User: Two sequences to start with, an archaeal Lrp/AsnC family transcriptional regulator and a 79-residue minibinder against it.
Target: MDEIDMKILDILREDAKTPYYRIAEKVGIGTTTVHSRIQKLIKEGIIERFTTLINYEKLGYDAFFVLGLSVEPDKIEDVAKKISEYDEVQMVGVTTGAHDIVVEVLGENNKTIGKFINEKIKTIEGVRLNPGSIDISFFTEIYKHTHGIKLVK
Starting design: MTPEEAAAELGAELQRLFREALGDDDIDVRAYPLDPDTNRFIVVVRDPRYDGRPVTMIYNPNDDPEDLIDLYRILQVDR

Backbone model:
Amino acid sequence: MDEIDMKILDILREDAKTPYYRIAEKVGIGTTTVHSRIQKLIKEGIIERFTTLINYEKLGYDAFFVLGLSVEPDKIEDVAKKISEYDEVQMVGVTTGAHDIVVEVLGENNKTIGKFINEKIKTIEGVRLNPGSIDISFFTEIYKHTHGIKLVK
Amino acid sequence: MTPEEAAAELGAELQRLFREALGDDDIDVRAYPLDPDTNRFIVVVRDPRYDGRPVTMIYNPNDDPEDLIDLYRILQVDR
């Protein structure tokens, strides 16, 4: 991977719908070369996938929150995999620290959040139900919601 | 009415509702303004009988307060 590949990644990170001819102009190469470099980045797994950032607040999803879970040690992988199947779940991580699993969840309101926790989290074998075993933190303000860093100055 | 006055009034009302719904007169419920533009509040619930660990939730007064109380019940895992 060279500096041209890094420039292509920086452009796509900002706007993945940037036409290949404009990418070519910005990096100083041919359009067919842009195409072949992007295909190579996909084949190598450097570009994992293309997706869309959606403003779910405008769709009535008023809550974004984090669950911290305590989980039986021999069940951690199974619980994480099960939770990862839920559409409401944005991220699942096995973590060090105070919790065994951390989950980022998109919710509509307190009623649906409660239903999700009670029906989809508490019901999983291995999730502990002692006081403090399920911890919740709501995002009140989000100042940055992007991933990655700029590769070329 | 200031956002702080609105929050104090809401907190007092929610405390009354929590105490009635849970049958526990020692529960402390306080509300704080979150964002004056969205009519949302931070609600902190403490029960001294449960080691005093706070449960913090977000609440819009346009919503049914029973949904907030139910969320609190769900977050209070077995003791």
How does the binder sit?

Model: Mostly through its second helix and the loops and strands beside it. In that helix, D67 lies against the target's K111, L71 against N110 and I113, I74 against G114, I117 and N118, and L75 against I136. I74's backbone also hydrogen-bonds to K122. After the helix, V77 meets L129 and N130. On the strands, L34 touches T140, while I58 covers F138 and makes a backbone hydrogen bond to N110. In a loop, R53 forms a salt bridge with D135. So the target offers a greasy surface with polar and charged residues around it. None of this is measured: structures and outcomes alike are computed, and real binding remains unknown.

User: Take a variant with Y59F, D67S and V77I. Y59, on a strand, only grazes the target's N110; D67 lies on K111, and V77 on L129 and N130. Which direction does predicted affinity for the target move?

Model: Downward, so the starting design remains the current lead. F59 and S67 keep their predecessors' contacts, and I77 even adds I134. Serine gives up the negative charge facing K111, which may cost something, but the three substitutions can't be separated.

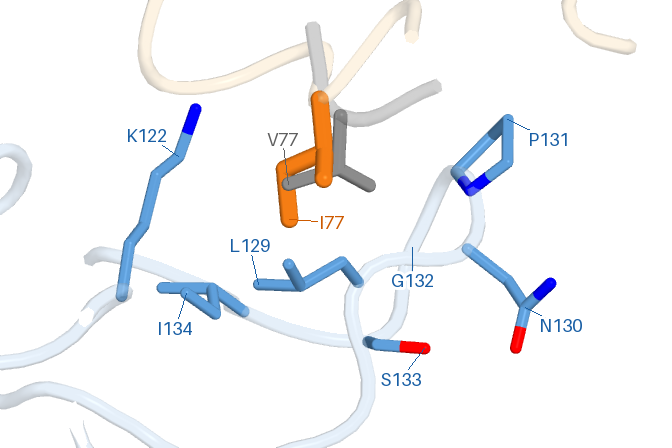
V77I, with target residues L129, N130 and I134 among those drawn; the old side chain is gray, the new one orange and the target blue. In every panel, a dashed line is a polar contact in that particular model; some don't hold up in repeat predictions, and the text doesn't count them.

User: Next, T56D with L75V. T56, on a strand, lightly touches the target's I136 and F138; L75, in helix 2, rests on I136. Does this pair disrupt the predicted association?

Model: No, association is promoted in the prediction, and this variant becomes the current lead. Both new residues touch what the old ones touched. Valine is smaller than leucine but still greasy, so it plausibly suits I136 just as well. The contacts don't explain the gain or say which substitution brings it.

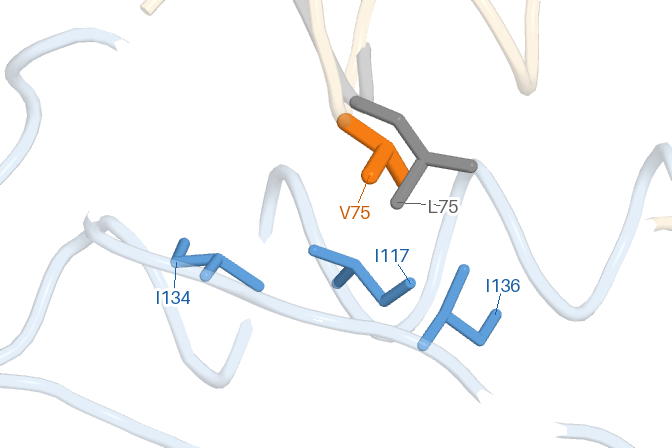
L75V beside target residues I117, I134 and I136.

User: Now L71Q and R79W. L71 sits mid-helix against the target's N110 and I113; R79, at the chain's end, touches P131. Do they help or hurt, by prediction?

Model: They hurt, and the lead stays. W79 gains a broad set of neighbors: K122, L129, N130, P131 and I134. Q71 hydrogen-bonds to N110 and still touches I113. Elsewhere, though, R53 loses its salt bridge with D135, Y50 leaves P131 and M57 leaves F138. A polar glutamine is probably a poorer partner for I113 than leucine, though the tryptophan may share the blame.

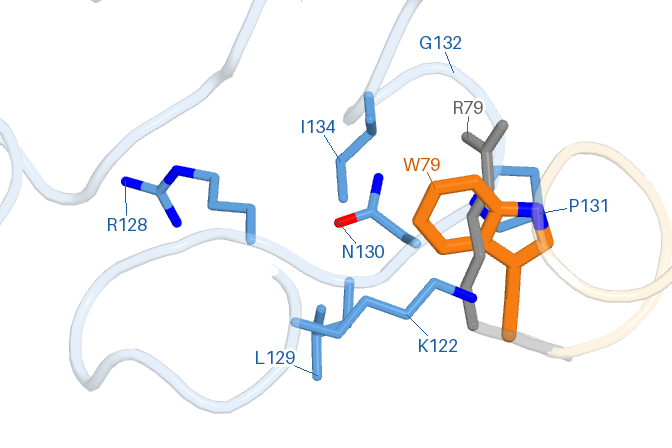
R79W, with target residues K122, L129, N130, P131 and I134 among those drawn.

User: True or false: L68Y plus I74F makes the binder a weaker predicted binder of the target? L68 just brushes the target's N110, while I74 fits against G114, I117 and N118, with its backbone bonded to K122.

Model: True, and the predicted loss is large; the lead is unchanged. Y68 still brushes N110. F74 keeps G114, N118 and the backbone bond but loses I117. The likely reason is size: phenylalanine's bulky ring may not fit where isoleucine did. L68Y could contribute too.

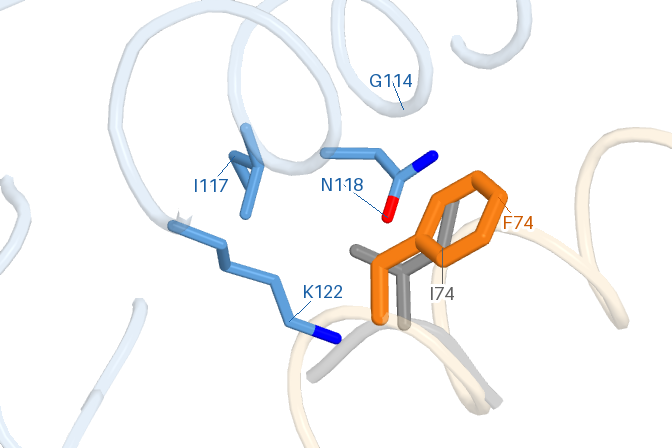
I74F near target residues G114, I117, N118 and K122.

User: What about going smaller there, with I74A, alongside D63E? I74's contacts are as before, and D63, in a loop, has no steady partner on the target. Is predicted binding diminished?

Model: No, it is enhanced, and this variant becomes the current lead. E63 now hydrogen-bonds to the target's N110. A74 touches only I117 but keeps its backbone bond to K122. Glutamate's longer side chain probably lets it reach N110 where aspartate doesn't. Whether the alanine also helps can't be isolated.

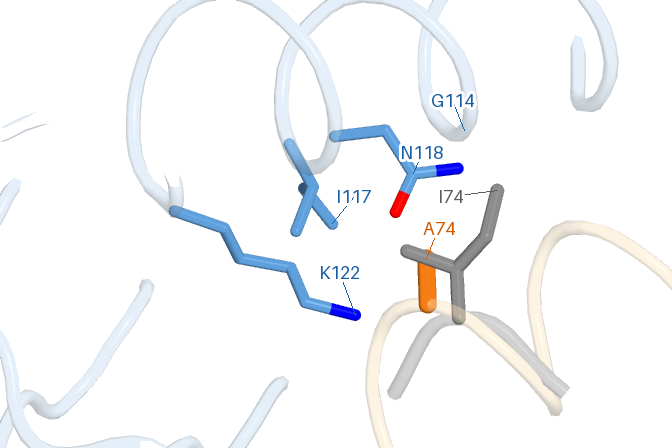
I74A near target residues G114, I117, N118 and K122.

User: Then D67N and R79E. D67 rests on the target's K111; R79 now has only slight contact with L129. Which way does predicted affinity move?

Model: Nowhere clear; it stays about level, and the lead is kept. N67 still rests on K111, E79 picks up P131, and E63 settles more closely on N110. The charge at 67 may matter little, since asparagine has the same shape without it, though an offsetting effect from R79E is possible.

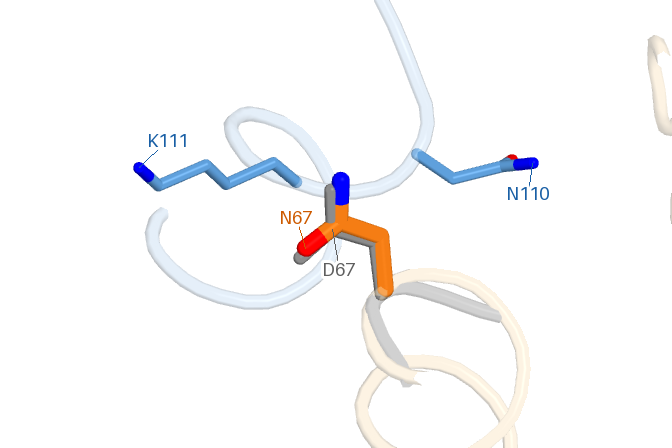
D67N beside target residues N110 and K111.

User: Does L34E with E63Q disrupt the modelled association? L34, on the first strand, lies against the target's T140, and E63 hydrogen-bonds to N110.

Model: Yes, it is disrupted, so the lead holds. Yet the listed contacts survive: E34 stays on T140, Q63 keeps a hydrogen bond to N110, and R53 gains G132. Both substitutions change charge, one adding a negative and the other removing one, so charge may be behind the drop. The contacts don't settle it.

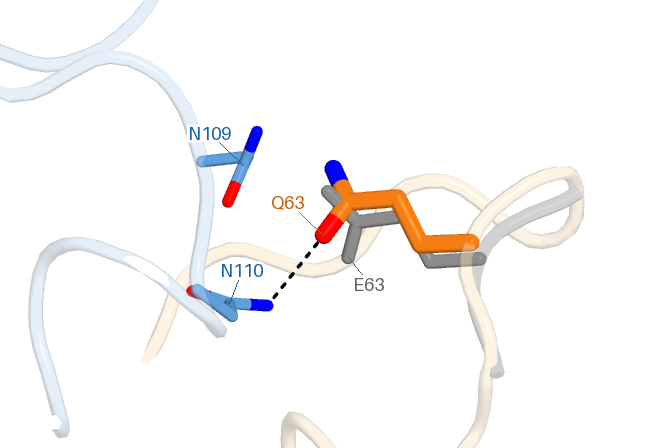
E63Q beside target residues N109 and N110.

User: E63N and V77H: help or hurt, by prediction? E63 has its bond to the target's N110, and V77 now covers L129, N130 and I134.

Model: Hurt; the lead stands. N63 has no steady partner, probably because asparagine is shorter than glutamate. H77 hydrogen-bonds to the backbone of L129 and still touches L129 and I134, but no longer N130. The two changes fall together, so neither can be blamed alone.

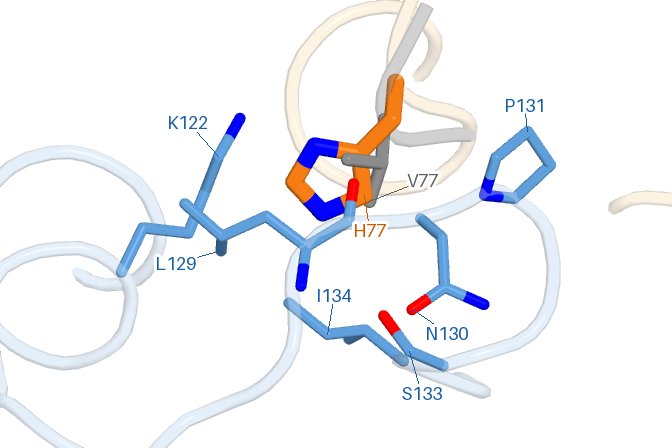
V77H, with target residues L129, N130 and I134 among those drawn.

User: True or false: A12V, R40K and R79Q together make a weaker predicted binder? A12, in helix 1, and R40, on the second strand, have no steady target contact, and R79 only skims the target's L129.

Model: False, it is predicted to become stronger, and it takes over as the current lead. K40 now comes lightly up to the target's D62, a pairing of opposite charges that may help. V12 touches nothing on the target, and Q79 has no steady contact. So the contacts explain little of the gain, and it belongs to the trio.

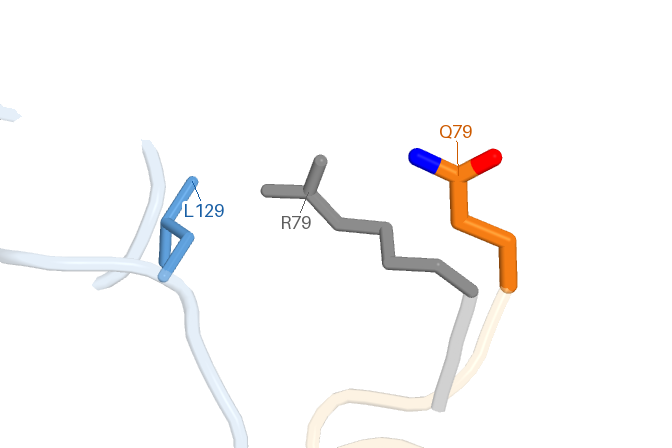
R79Q near target residue L129.

User: L71M and V77L keep both positions greasy. L71 covers the target's N110 and I113; V77 covers L129, N130 and I134. Is predicted binding diminished?

Model: Yes, diminished, and the lead is unchanged. M71 spreads over N110, I113, G114 and F138, but M57 loses its own place on F138. L77 drops all three of valine's contacts, leaving a backbone hydrogen bond to K122. Leucine's different shape may be what fits poorly at 77; the methionine's share is unclear.

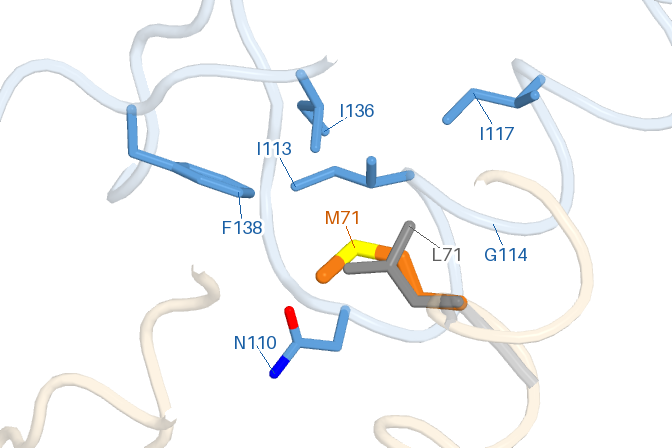
L71M, with target residues N110, I113, G114 and F138 among those drawn.

User: Which direction does predicted affinity move with R30T and D35N? Both sit on the first strand without steady target contact.

Model: Neither way; it barely shifts, and the lead is retained. T30 and N35 don't touch the target either. With nothing at the interface altered, little change is unsurprising.

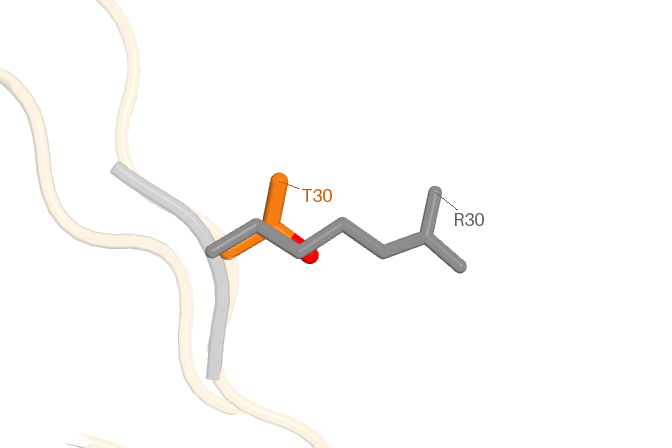
R30T, with no target residue close enough to be drawn.

User: Does K40Y with R53H disrupt the predicted association? K40 comes lightly up to the target's D62, and R53, in a loop, rests on G132.

Model: Yes, it is disrupted, and the lead remains. Y40 still comes near D62 and H53 still rests on G132, so the contacts alone don't show why. One plausible factor is charge: tyrosine lacks the positive charge that lysine presents to acidic D62.

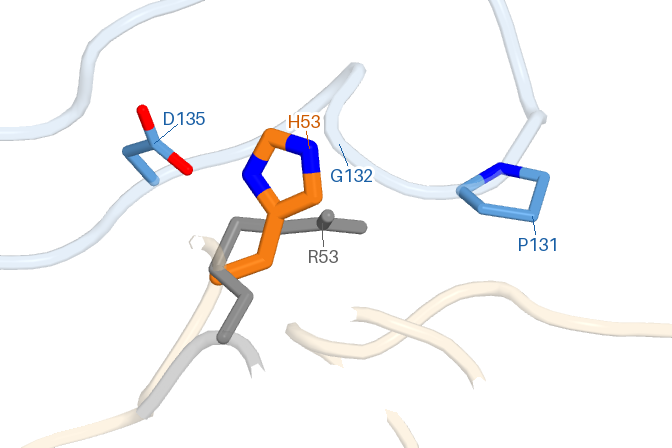
R53H near target residues P131, G132 and D135.

User: And K40H with R53W, starting from those same contacts with the target's D62 and G132? Help or hurt, by prediction?

Model: Hurt; the lead stays put. This time both contacts vanish, as neither H40 nor W53 has a steady partner. Tryptophan brings bulk but not arginine's charge, which may suit this edge badly. The pair still can't be split.

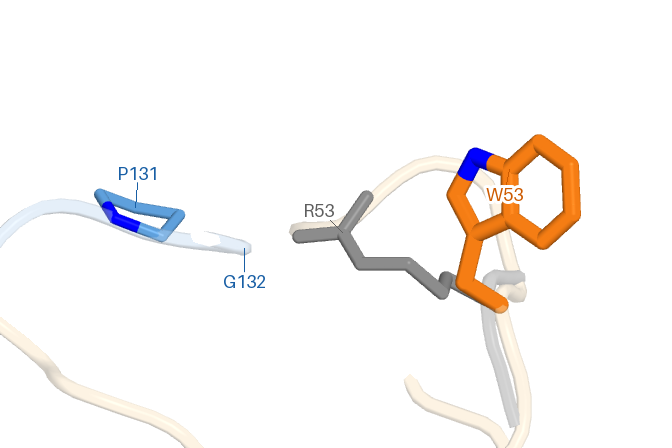
R53W near target residues P131 and G132.

User: True or false: Y50F, M57E and L71R make a weaker predicted binder? Y50 lies on the target's P131, M57 on F138, and L71 on N110 and I113.

Model: True, by a large predicted margin, and the lead survives. The model can't place this variant with confidence, so its new contacts can't be read. Two charged residues replace greasy ones facing F138 and I113, which probably costs a lot, though the three changes arrive together.

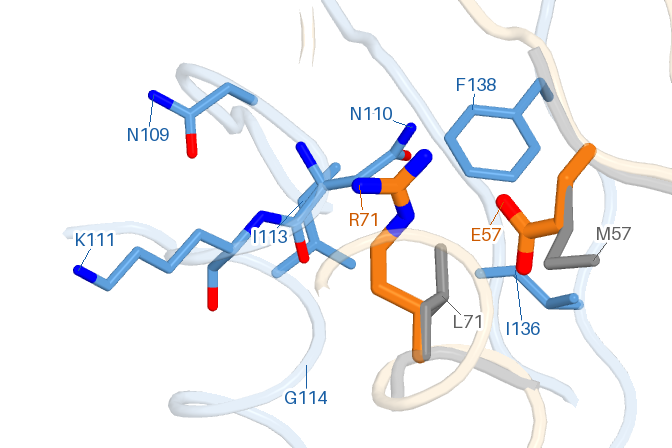
L71R and M57E, laid onto the earlier design's pose, near target residues N110, I113 and F138.

User: Is predicted binding diminished by Y50L with Q76Y? Y50 rests on the target's P131; Q76, late in helix 2, lightly touches P131 and G132.

Model: Yes, diminished, despite an impressive set of new bonds; the lead is kept. Y76 hydrogen-bonds to D135 and to the backbone of I136, which it also covers. R53 regains its salt bridge with D135, and E63 bonds to N110's backbone. But L50 loses P131, A74 leaves I117, and V77 leaves L129 and N130. Bulky Y76 may gain its contacts at its neighbors' expense.

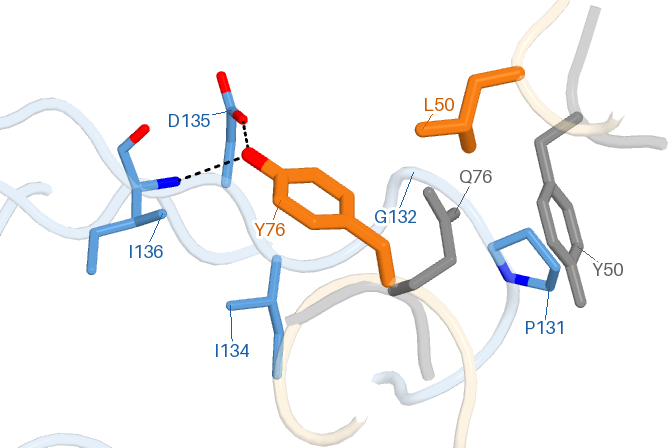
Q76Y and Y50L, with target residues P131, D135 and I136 among those drawn.

User: Now E63M, L71M and V77T. E63 bonds to the target's N110, L71 covers N110 and I113, and V77 covers L129, N130 and I134. Which direction does predicted affinity take?

Model: Sharply downward, leaving the lead as it is. M63 has no steady contact, as expected when a greasy side chain replaces one that hydrogen-bonds. M71 again reaches G114 and F138 while M57 loses F138. T77 keeps L129 and I134 and bonds to N130's backbone, and Q79 gains a backbone bond with L129. Those additions don't rescue the prediction, and the blame stays shared.

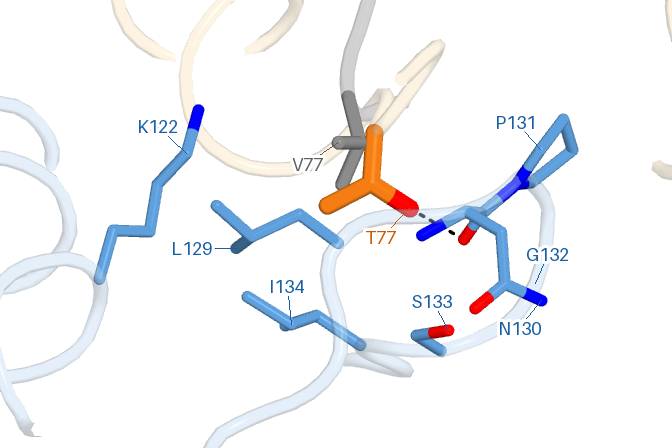
V77T, with target residues L129, N130 and I134 among those drawn.

User: Does K40Q with L68V and A74R disrupt the modelled association? K40 is near the target's D62, L68 brushes N110, and A74 touches I117 while its backbone bonds to K122.

Model: Yes, severely, and the lead is untouched. No trustworthy placement emerges, so the new contacts are unknown. Arginine is long and charged where small alanine sits, so crowding at 74 is a likely cause, but the other two can't be cleared.

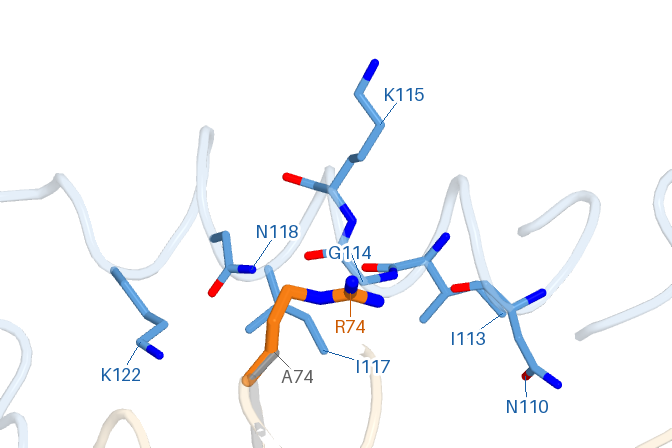
A74R, laid onto the earlier design's pose, near target residues G114, I117, N118 and K122.

User: V55I, L71P and V77I: help or hurt, by prediction? V55, on a strand, grazes the target's I136; L71 covers N110 and I113; V77 covers L129, N130 and I134.

Model: They hurt badly, and the lead stands. I55 still grazes I136. P71 touches N110 and G114 but loses I113, and I77 has no steady contact. E63 bonds to N110's backbone, L68 moves onto N110 and V75 reaches I134, without making up the loss. Proline tends to break helices, so L71P is a natural suspect, though not an isolated one.

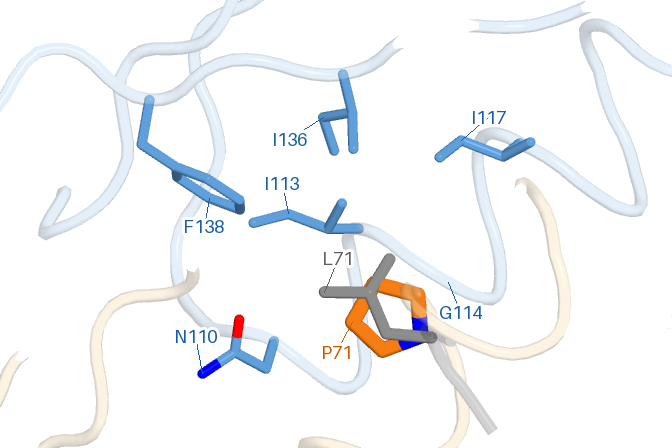
L71P, with target residues N110, I113 and G114 among those drawn.

User: Which design comes out on top overall?

Model: The one carrying T56D, L75V, D63E, I74A, A12V, R40K and R79Q. It is predicted to be far better than the starting design, with a confidently modelled interface.
Final design: MTPEEAAAELGVELQRLFREALGDDDIDVRAYPLDPDTNKFIVVVRDPRYDGRPVDMIYNPNEDPEDLIDLYRAVQVDQ

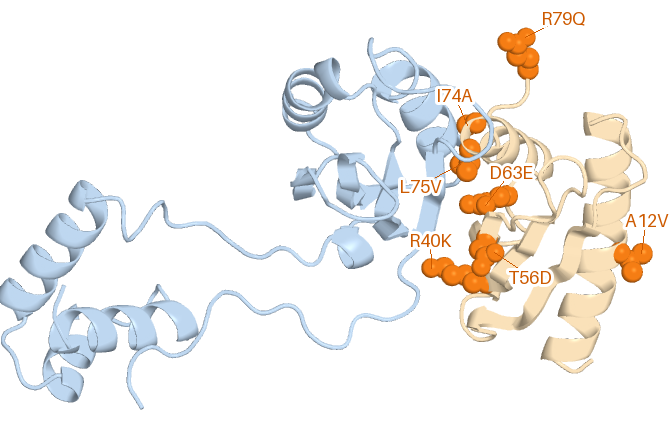
The whole final complex, target pale blue and binder pale orange, with the side chains that differ from the start as orange spheres.

User: So what does this target want from a binder?

Model: The predictions favor a greasy helix face with polar contacts around it. Position 71 wants leucine against N110 and I113: glutamine, methionine, arginine and proline all sit in lower-ranked variants. Position 77 wants valine against L129, N130 and I134, since isoleucine, histidine, leucine and threonine all do worse in company. Position 74 seems to want something small, as alanine appears in a gain and phenylalanine and arginine in heavy losses. Valine serves at 75, facing I136.

Around that core, glutamate at 63 looks best for N110; glutamine keeps the bond yet still falls in a weaker variant. Lysine at 40, near D62, and arginine at 53, by G132, are worth keeping. So are tyrosine at 50 on P131, methionine at 57 on F138 and leucine at 34 on T140, on thinner evidence. Position 67 appears to tolerate asparagine, and 79 looks permissive, though not clearly of tryptophan.

What to avoid is charge against I113 or F138, bulk at 74, and trading settled contacts for showy new ones. Nearly every substitution comes with others, so these are leanings, not proofs.